# Shaping a minibinder's interface with a CENP-V/GFA domain protein

The target is a CENP-V/GFA domain-containing protein from Marasmiineae.

Target sequence: MSTAVSSPTPAAQAEIVRRGTCLCKSIQFEVKGDPVHYTVCYCKNCQKASGSGFMMNVWFQDENYIMKTGEDVLKVFYDTNTNSGRPLARYFCSNCGSNVYLRQSPELPRSDVYIVQGPMIEGSEVWLPRRELNLQSKFGFIGHLETRPKEKKSSL

Starting binder sequence: GESWPTRLRRRLEEIGARVKAGEAMTAEDFAIVRYVLMYIVEGGARAEARRAAGEELTESDEDALEIPRAEIEEAARILYRDFPLLVELVRRQ

Predicted starting complex, target first:
């Protein structure tokens, strides 16, 4: 193996590839590097889609999400009644029901990302969300989540 | 690439043309028209007021603030031209 371990810069480690699967593993994909954004959403639609108190939405630019297998069982539900007003494509495995990712159509903001469900990604436990959305619907028994500080330059 | 506000305006024009040609709006078509009307055109002034007051912005406030005012005005013109009954229905709520 190469002796590239001596590099001190984070850039030398930017090419981490992580595997992702749905519950039954019929859908398999890869993501490259760290996510560009990470939100936790408490809205009612995310609660219903996940069957839990929130969805963990981990964002990757299009070029950093690579579908490997399972396109034939990947189905979509078009959620047209959302809190943001944006219609949202919710992609799921038709064999096991796992929500895999969300997409916007090309004419909407954030159409150049895959919004991957964090639990589908091996190793995703190392990331912290940057923003909590729809706090008005957060279940009372869920305490305060640890989040990353918001980066002011990235908001523009 | 083409900006998302320009793509949104083009999609709105395409929906209007299909409806004029006799096609029914799909659920996604309706959701897009409703998003533009309620969150971009109607919501734009509210978003500006919240920003000026230093209030926390919603995701839809952020969307509206990203769009140049000329594009919002053009989207409004298309909505009133191509979807007048829907505009009236939404405004009565």
């Amino acid at each position: 193996m190469s002796t590239a371990v001596s590099s001190p810069t984070p850039a030398a480690q930017a090419e981490i590839v992580r595997r992702g699967t749905c519950l039954c593993k019929s859908i398999q994909f890869e993501v490259k590097g760290d996510p560009v954004h990470y939100t936790v959403c408490y809205c009612k639609n995310c609660q219903k889609a996940s069957g839990s108190g929130f969805m963990m939405n981990v964002w990757f630019q299009d070029e950093n999400y690579i579908m490997k297998t399972g396109e034939d069982v990947l189905k979509v539900f078009y959620d047209t009644n959302t809190n943001s007003g944006r219609p949202l494509a919710r992609y799921f495995c038709s064999n096991c029901g796992s929500n895999v990712y969300l997409r916007q159509s090309p004419e909407l903001p954030r159409s150049d990302v895959y919004i991957v469900q964090g639990p589908m990604i091996e190793g995703s436990e190392v990331w912290l969300p940057r923003r909590e959305l729809n706090l008005q619907s957060k279940f009372g028994f869920i305490g305060h989540l640890e989040t990353r500080p918001k980066e002011k330059k990235s908001s523009l | 690439g083409e900006s998302w506000p320009t793509r949104l305006r083009r999609r709105l024009e395409e929906i209007g043309a299909r409806v004029k040609a006799g096609e029914a709006m799909t659920a996604e078509d309706f959701a897009i028209v409703r998003y533009v009307l309620m969150y971009i055109v109607e919501g734009g002034a509210r978003a500006e007021a919240r920003r000026a007051a230093g209030e926390e912005l919603t995701e839809s406030d952020e969307d509206a603030l990203e769009i140049p005012r000329a594009e919002i005005e053009e989207a409004a013109r298309i909505l009133y031209r191509d979807f007048p009954l829907l505009v009236e229905l939404v405004r009565r709520q």

All structures and outcomes here are computed predictions rather than measurements, and real binding may differ.

## Contacts along the binder's three helices

Round 1 mutates the binder's alanine 31 to threonine and tyrosine 39 to glutamate, both in helix 2. Ala31 rests against target Thr80 and Pro87, while Tyr39 covers target Ser84 and Gly85.

The change is predicted to hurt binding greatly, so the starting design remains the current lead. The model cannot place this variant reliably. Threonine may crowd a tight spot, or glutamate may cover the target loop poorly compared with a flat ring.

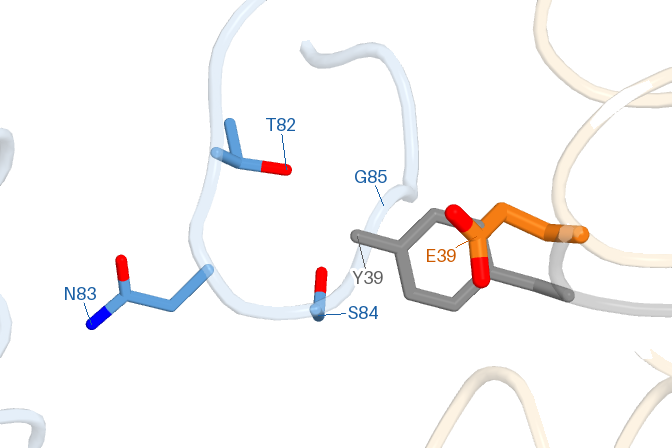
Tyrosine 39 to glutamate near target Ser84 and Gly85, with the old side chain gray, the new one orange and target residues blue. Only one of the repeated predictions is pictured each time, with dashes for its possible hydrogen bonds; only those that persist from model to model count as bonds in the text.

Round 2 changes tryptophan 4 to isoleucine in helix 1 and serine 60 to leucine in helix 3. Trp4 lies on target Leu108 and Pro109, and Ser60 grazes target Ser84.

The variant shows essentially no change in predicted affinity and is set aside. Ile4 keeps only the Leu108 contact, while Leu60 settles against Ser84. Small gains and losses, here and elsewhere, may cancel.

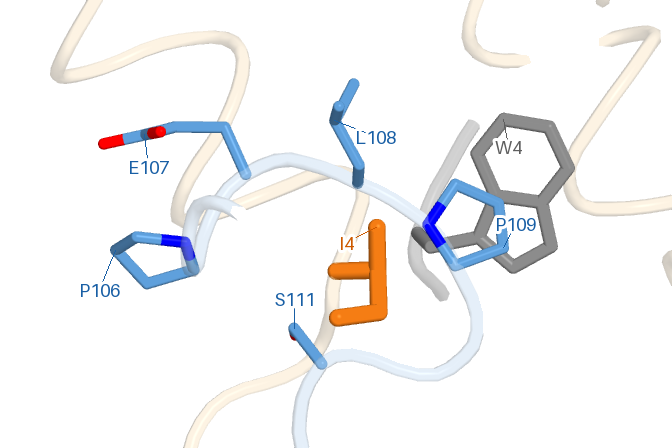
Tryptophan 4 to isoleucine beside target Leu108 and Pro109.

Round 3 changes glycine 44 to arginine in helix 2 and aspartate 63 to glutamate in helix 3. Gly44 has no consistent target contact. Asp63 forms a salt bridge with target Arg86 and touches target Pro109.

Under these mutations, the interface is expected to become neither stronger nor weaker, and neither is kept. Arg44 finds no lasting partner, and Glu63 retains both contacts, which probably explains the similar result.

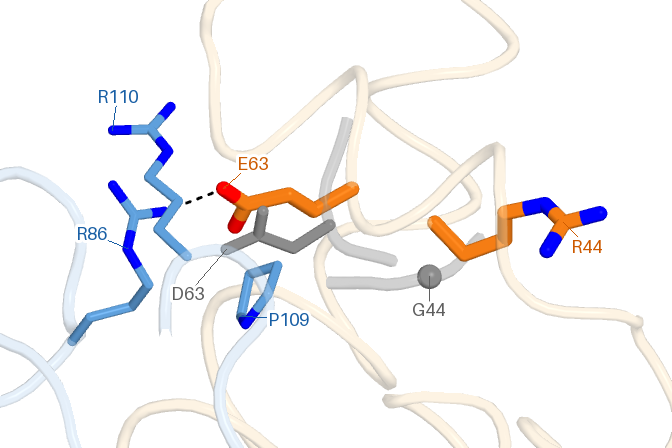
Aspartate 63 to glutamate and glycine 44 to arginine, with target Arg86, Pro109 and Arg110.

## Helix 2 against the target's loops

Round 4 changes tyrosine 35 to glutamine and tyrosine 39 to threonine. Tyr35 spans two target loops, touching Gly85 and Arg86 in one and Leu108 in the other. Tyr39, a helical turn away, covers target Ser84 and Gly85.

The pair is strongly unfavorable for predicted binding and is dropped. No dependable bound arrangement emerges. The likely cost is the broad aromatic surface, which smaller polar side chains cannot replace.

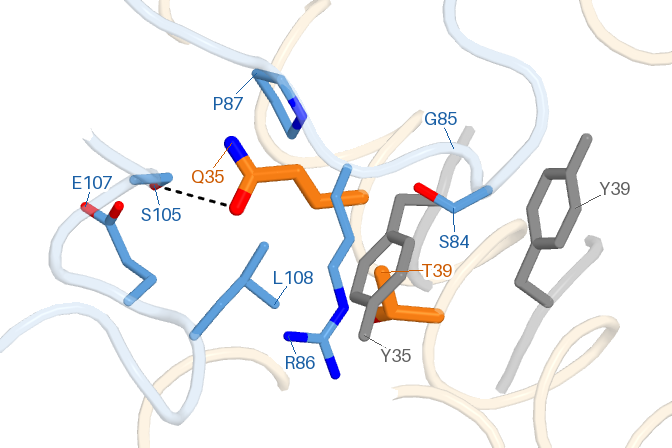
Tyrosine 35 to glutamine and tyrosine 39 to threonine, facing target Ser84, Gly85, Arg86 and Leu108.

Round 5 changes glutamate 28 to leucine and aspartate 29 to glutamate. Glu28 sits near another negative charge, target Glu107, while Asp29 makes no lasting target contact.

The change is predicted to help binding, and this variant becomes the current lead. Leu28 rests on target Pro87, and Glu29 stays unengaged. Trading charge repulsion for a nonpolar contact with a proline ring is the plausible benefit, although the mutations are not tested separately.

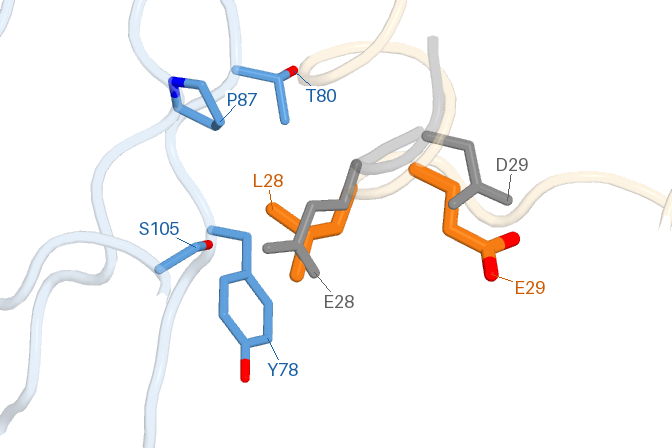
Glutamate 28 to leucine and aspartate 29 to glutamate, with target Tyr78, Thr80 and Pro87.

Round 6 changes isoleucine 32 to tryptophan and tyrosine 35 to phenylalanine. Ile32 leans on target Glu107, and Tyr35 on target Gly85, Arg86 and Leu108.

The variant shows a large loss in predicted affinity and is rejected. Yet both new rings keep the old contacts and reach target Pro87, with Phe35 also touching target Ser84. Meanwhile, binder Leu28 shifts from Pro87 to target Thr80, and binder Asp63 loses its salt bridge. The bulky tryptophan may displace its neighbors, or the tyrosine hydroxyl may be missed. Touching more of the target need not mean fitting better.

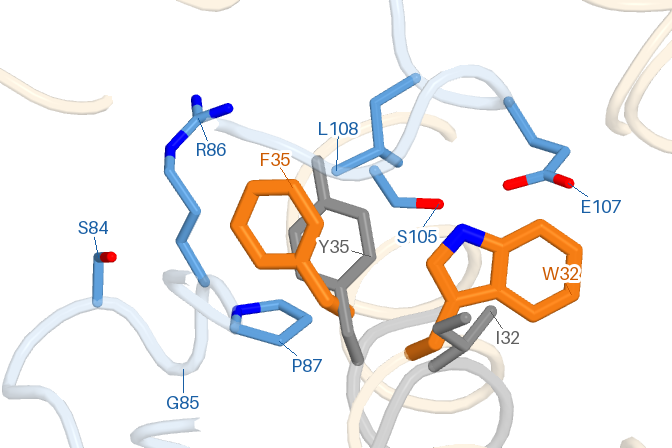
Isoleucine 32 to tryptophan and tyrosine 35 to phenylalanine, among target Arg86, Pro87, Glu107 and Leu108.

## Helix 3's acidic side chains and the neighboring packing

Round 7 changes threonine 6 to alanine in helix 1 and aspartate 63 to glutamate. Thr6 has no regular target partner, and Asp63 pairs with target Arg86.

Under these mutations, the interface is expected to become much stronger, and both enter the current lead. Ala6 remains out of contact, and Glu63 keeps the salt bridge. Elsewhere, binder Trp4, Arg7 and Leu28 gain contacts, while binder Glu62 loses its bridge to target Arg131. Alanine may stabilize the helix, but the contacts do not explain so large a gain, and the round 3 variant also carried Glu63 without benefit.

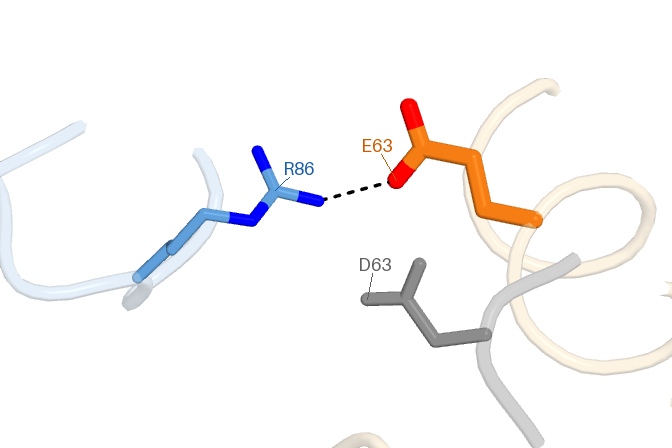
Aspartate 63 to glutamate beside target Arg86, with the old binder overlaid on the new pose.

Round 8 changes isoleucine 32 to phenylalanine and tyrosine 35 to methionine. Ile32 now touches target Ser105 and Glu107. Tyr35 lies against target Gly85, Arg86, Pro87 and Leu108, and hydrogen bonds to Arg86.

The combination is highly unfavorable for modelled binding and is discarded. The binder's position becomes uncertain. Phenylalanine may be too large, and methionine offers neither tyrosine's ring nor its hydroxyl.

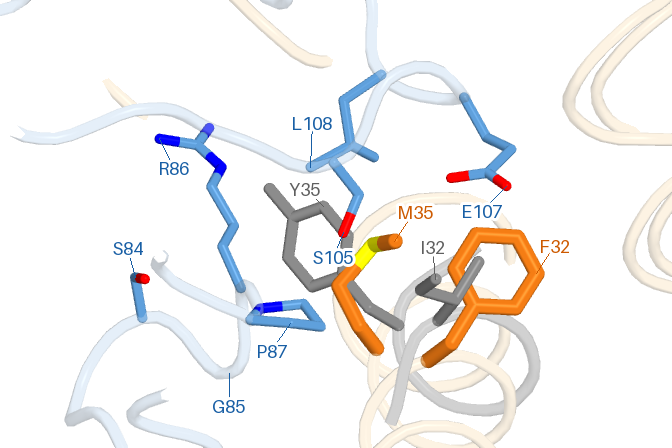
Isoleucine 32 to phenylalanine and tyrosine 35 to methionine, near target Arg86, Pro87, Ser105 and Glu107.

Round 9 changes isoleucine 40 to valine in helix 2 and returns glutamate 63 to aspartate. Ile40 touches target Pro109, and Glu63 bridges to target Arg86.

The change is predicted to help binding, so both mutations are carried forward. Val40 still meets Pro109, whereas Asp63 only brushes target Arg86 and Arg110. Valine may fit more comfortably, though the contacts give no clear reason. The salt bridge at position 63 appears dispensable here.

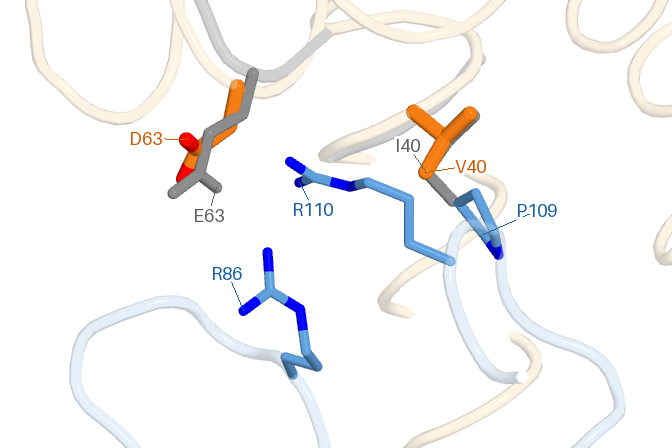
Isoleucine 40 to valine and glutamate 63 to aspartate, with target Arg86, Pro109 and Arg110.

## The faces of helices 1 and 2

Round 10 changes alanine 27 to threonine and valine 36 to alanine, both in helix 2. Ala27 just reaches target Thr80, and Val36 lightly touches target Glu107 and Leu108.

The variant shows a large loss in computed affinity, leaving the current lead unchanged. Thr27 presses against Thr80, and Ala36 falls out of contact. Threonine may intrude, or alanine may leave a gap, so even lightly touching positions can matter.

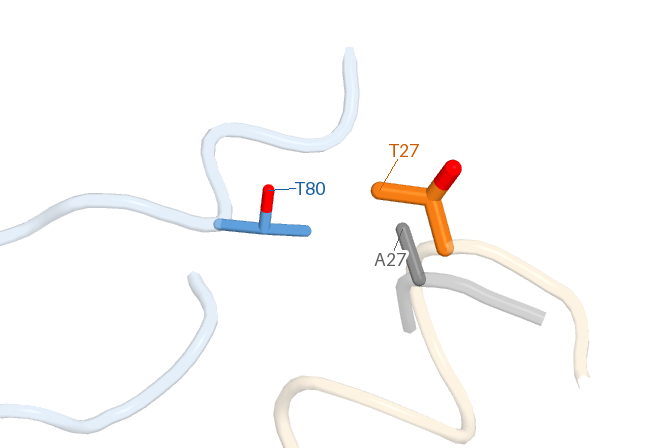
Alanine 27 to threonine next to target Thr80.

Round 11 changes leucine 8 to arginine in helix 1 and isoleucine 32 to tyrosine. Both original residues touch target Glu107, and Ile32 also meets target Ser105.

Under these mutations, the interface is expected to become much weaker, and neither is retained. The model finds no convincing complex. Arginine could in principle pair with Glu107, but it may disrupt the packing leucine provides, while tyrosine again puts a large ring at position 32.

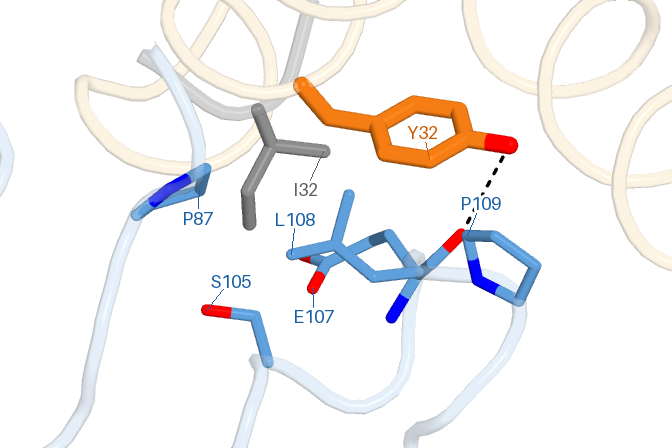
Isoleucine 32 to tyrosine near target Pro87, Ser105 and Glu107.

Round 12 changes tryptophan 4 to tyrosine and tyrosine 35 to glutamine. Trp4 covers target Glu107, Leu108 and Pro109, while Tyr35 spans both loops and hydrogen bonds to target Arg86.

The pair is very unfavorable for predicted binding and is dropped. As in round 4, which shares Gln35, there is no trustworthy placement. That casts suspicion on losing Tyr35, though the smaller ring at position 4 may contribute.

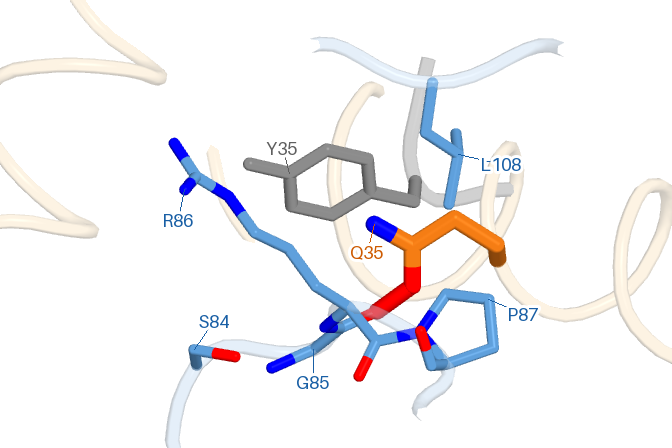
Tyrosine 35 to glutamine beside target Gly85, Arg86, Pro87 and Leu108.

## The flanks near target Arg110 and Tyr78

Round 13 changes aspartate 63 to serine and glutamate 66 to leucine in helix 3. Asp63 skims target Arg86 and Arg110, and Glu66 forms a salt bridge with Arg110.

The change is predicted to be roughly neutral for binding and is not adopted. Ser63 has no stable contact, and Leu66 only grazes Arg110. These charges seem to add little, perhaps because water competes for exposed charged groups.

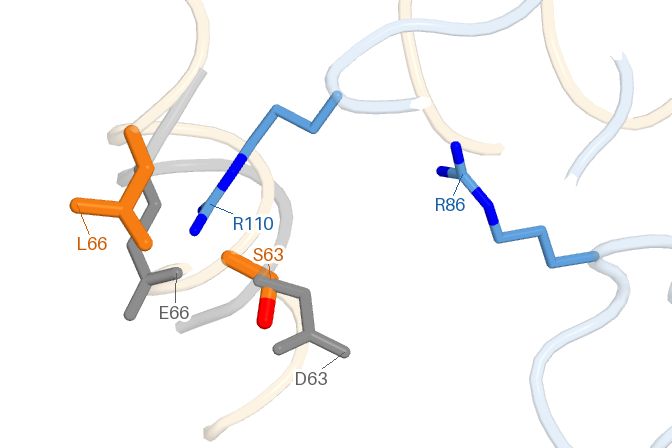
Aspartate 63 to serine and glutamate 66 to leucine, with target Arg86 and Arg110.

Round 14 changes leucine 28 to glutamate and isoleucine 32 to phenylalanine. Leu28 now nestles against target Tyr78, Thr80 and Pro87, and Ile32 against target Ser105 and Glu107.

The variant shows a steep loss in predicted affinity and is rejected. Its bound position cannot be established. It probably combines two liabilities, a charge on a largely nonpolar patch and excess bulk at position 32.

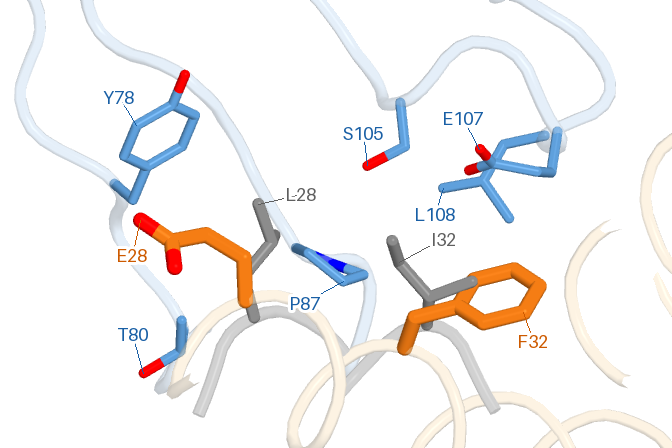
Leucine 28 to glutamate and isoleucine 32 to phenylalanine, facing target Tyr78, Thr80, Pro87 and Glu107.

Round 15 changes leucine 28 to valine and alanine 31 to leucine. Both original residues touch target Thr80 and Pro87, and Leu28 also reaches target Tyr78.

Under these mutations, the interface is expected to become weaker, so the current lead stands. Val28 keeps only Pro87 and Leu31 only Thr80, while binder Tyr35 and Tyr39 lose some loop contacts. Valine may be too short, and leucine may wedge helix 2 away.

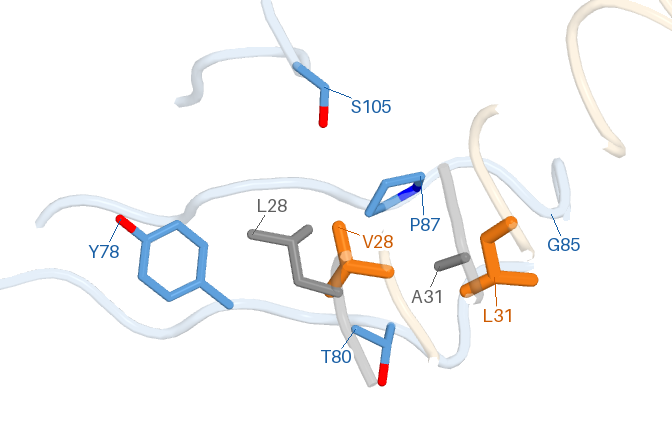
Leucine 28 to valine and alanine 31 to leucine, beside target Tyr78, Thr80 and Pro87.

## The whole interface

The best design is the round 9 variant, predicted to bind far better than the start, with a confidently modelled interface. It carries threonine 6 to alanine, glutamate 28 to leucine, aspartate 29 to glutamate and isoleucine 40 to valine.

Final binder sequence: GESWPARLRRRLEEIGARVKAGEAMTALEFAIVRYVLMYVVEGGARAEARRAAGEELTESDEDALEIPRAEIEEAARILYRDFPLLVELVRRQ

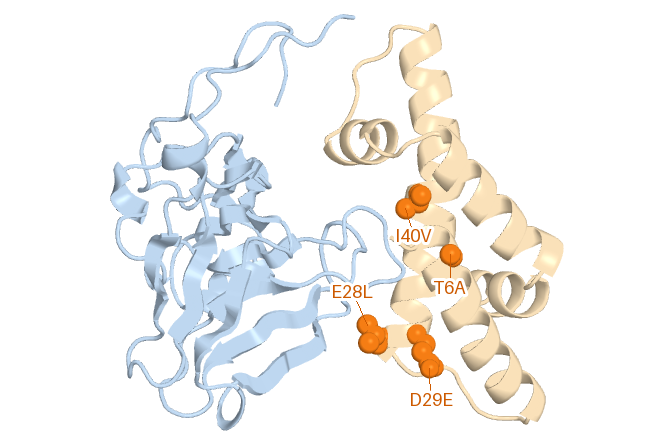
The final complex, with the target pale blue, the binder pale orange and side chains that differ from the start as orange spheres.

The predictions favor a closely fitted helix 2 across two target loops. That means leucine at 28 against target Tyr78, Thr80 and Pro87, a small alanine at 31, isoleucine at 32, tyrosines at 35 and 39 over the loop around target Gly85, and valine at 40 against target Pro109. On helix 1, the best design keeps Trp4 and Leu8 for packing, Arg7 for hydrogen bonds to target Pro106 and Ser111, and Arg11 for a salt bridge to target Glu107. Binder positions 63 and 66 are more forgiving.

Because mutations come in pairs, individual preferences remain inferences. Taken together, the predictions argue against a negative charge at 28, larger residues at 27 or 31, aromatic rings at 32, shrinking Val36, and replacing Tyr35 or Tyr39.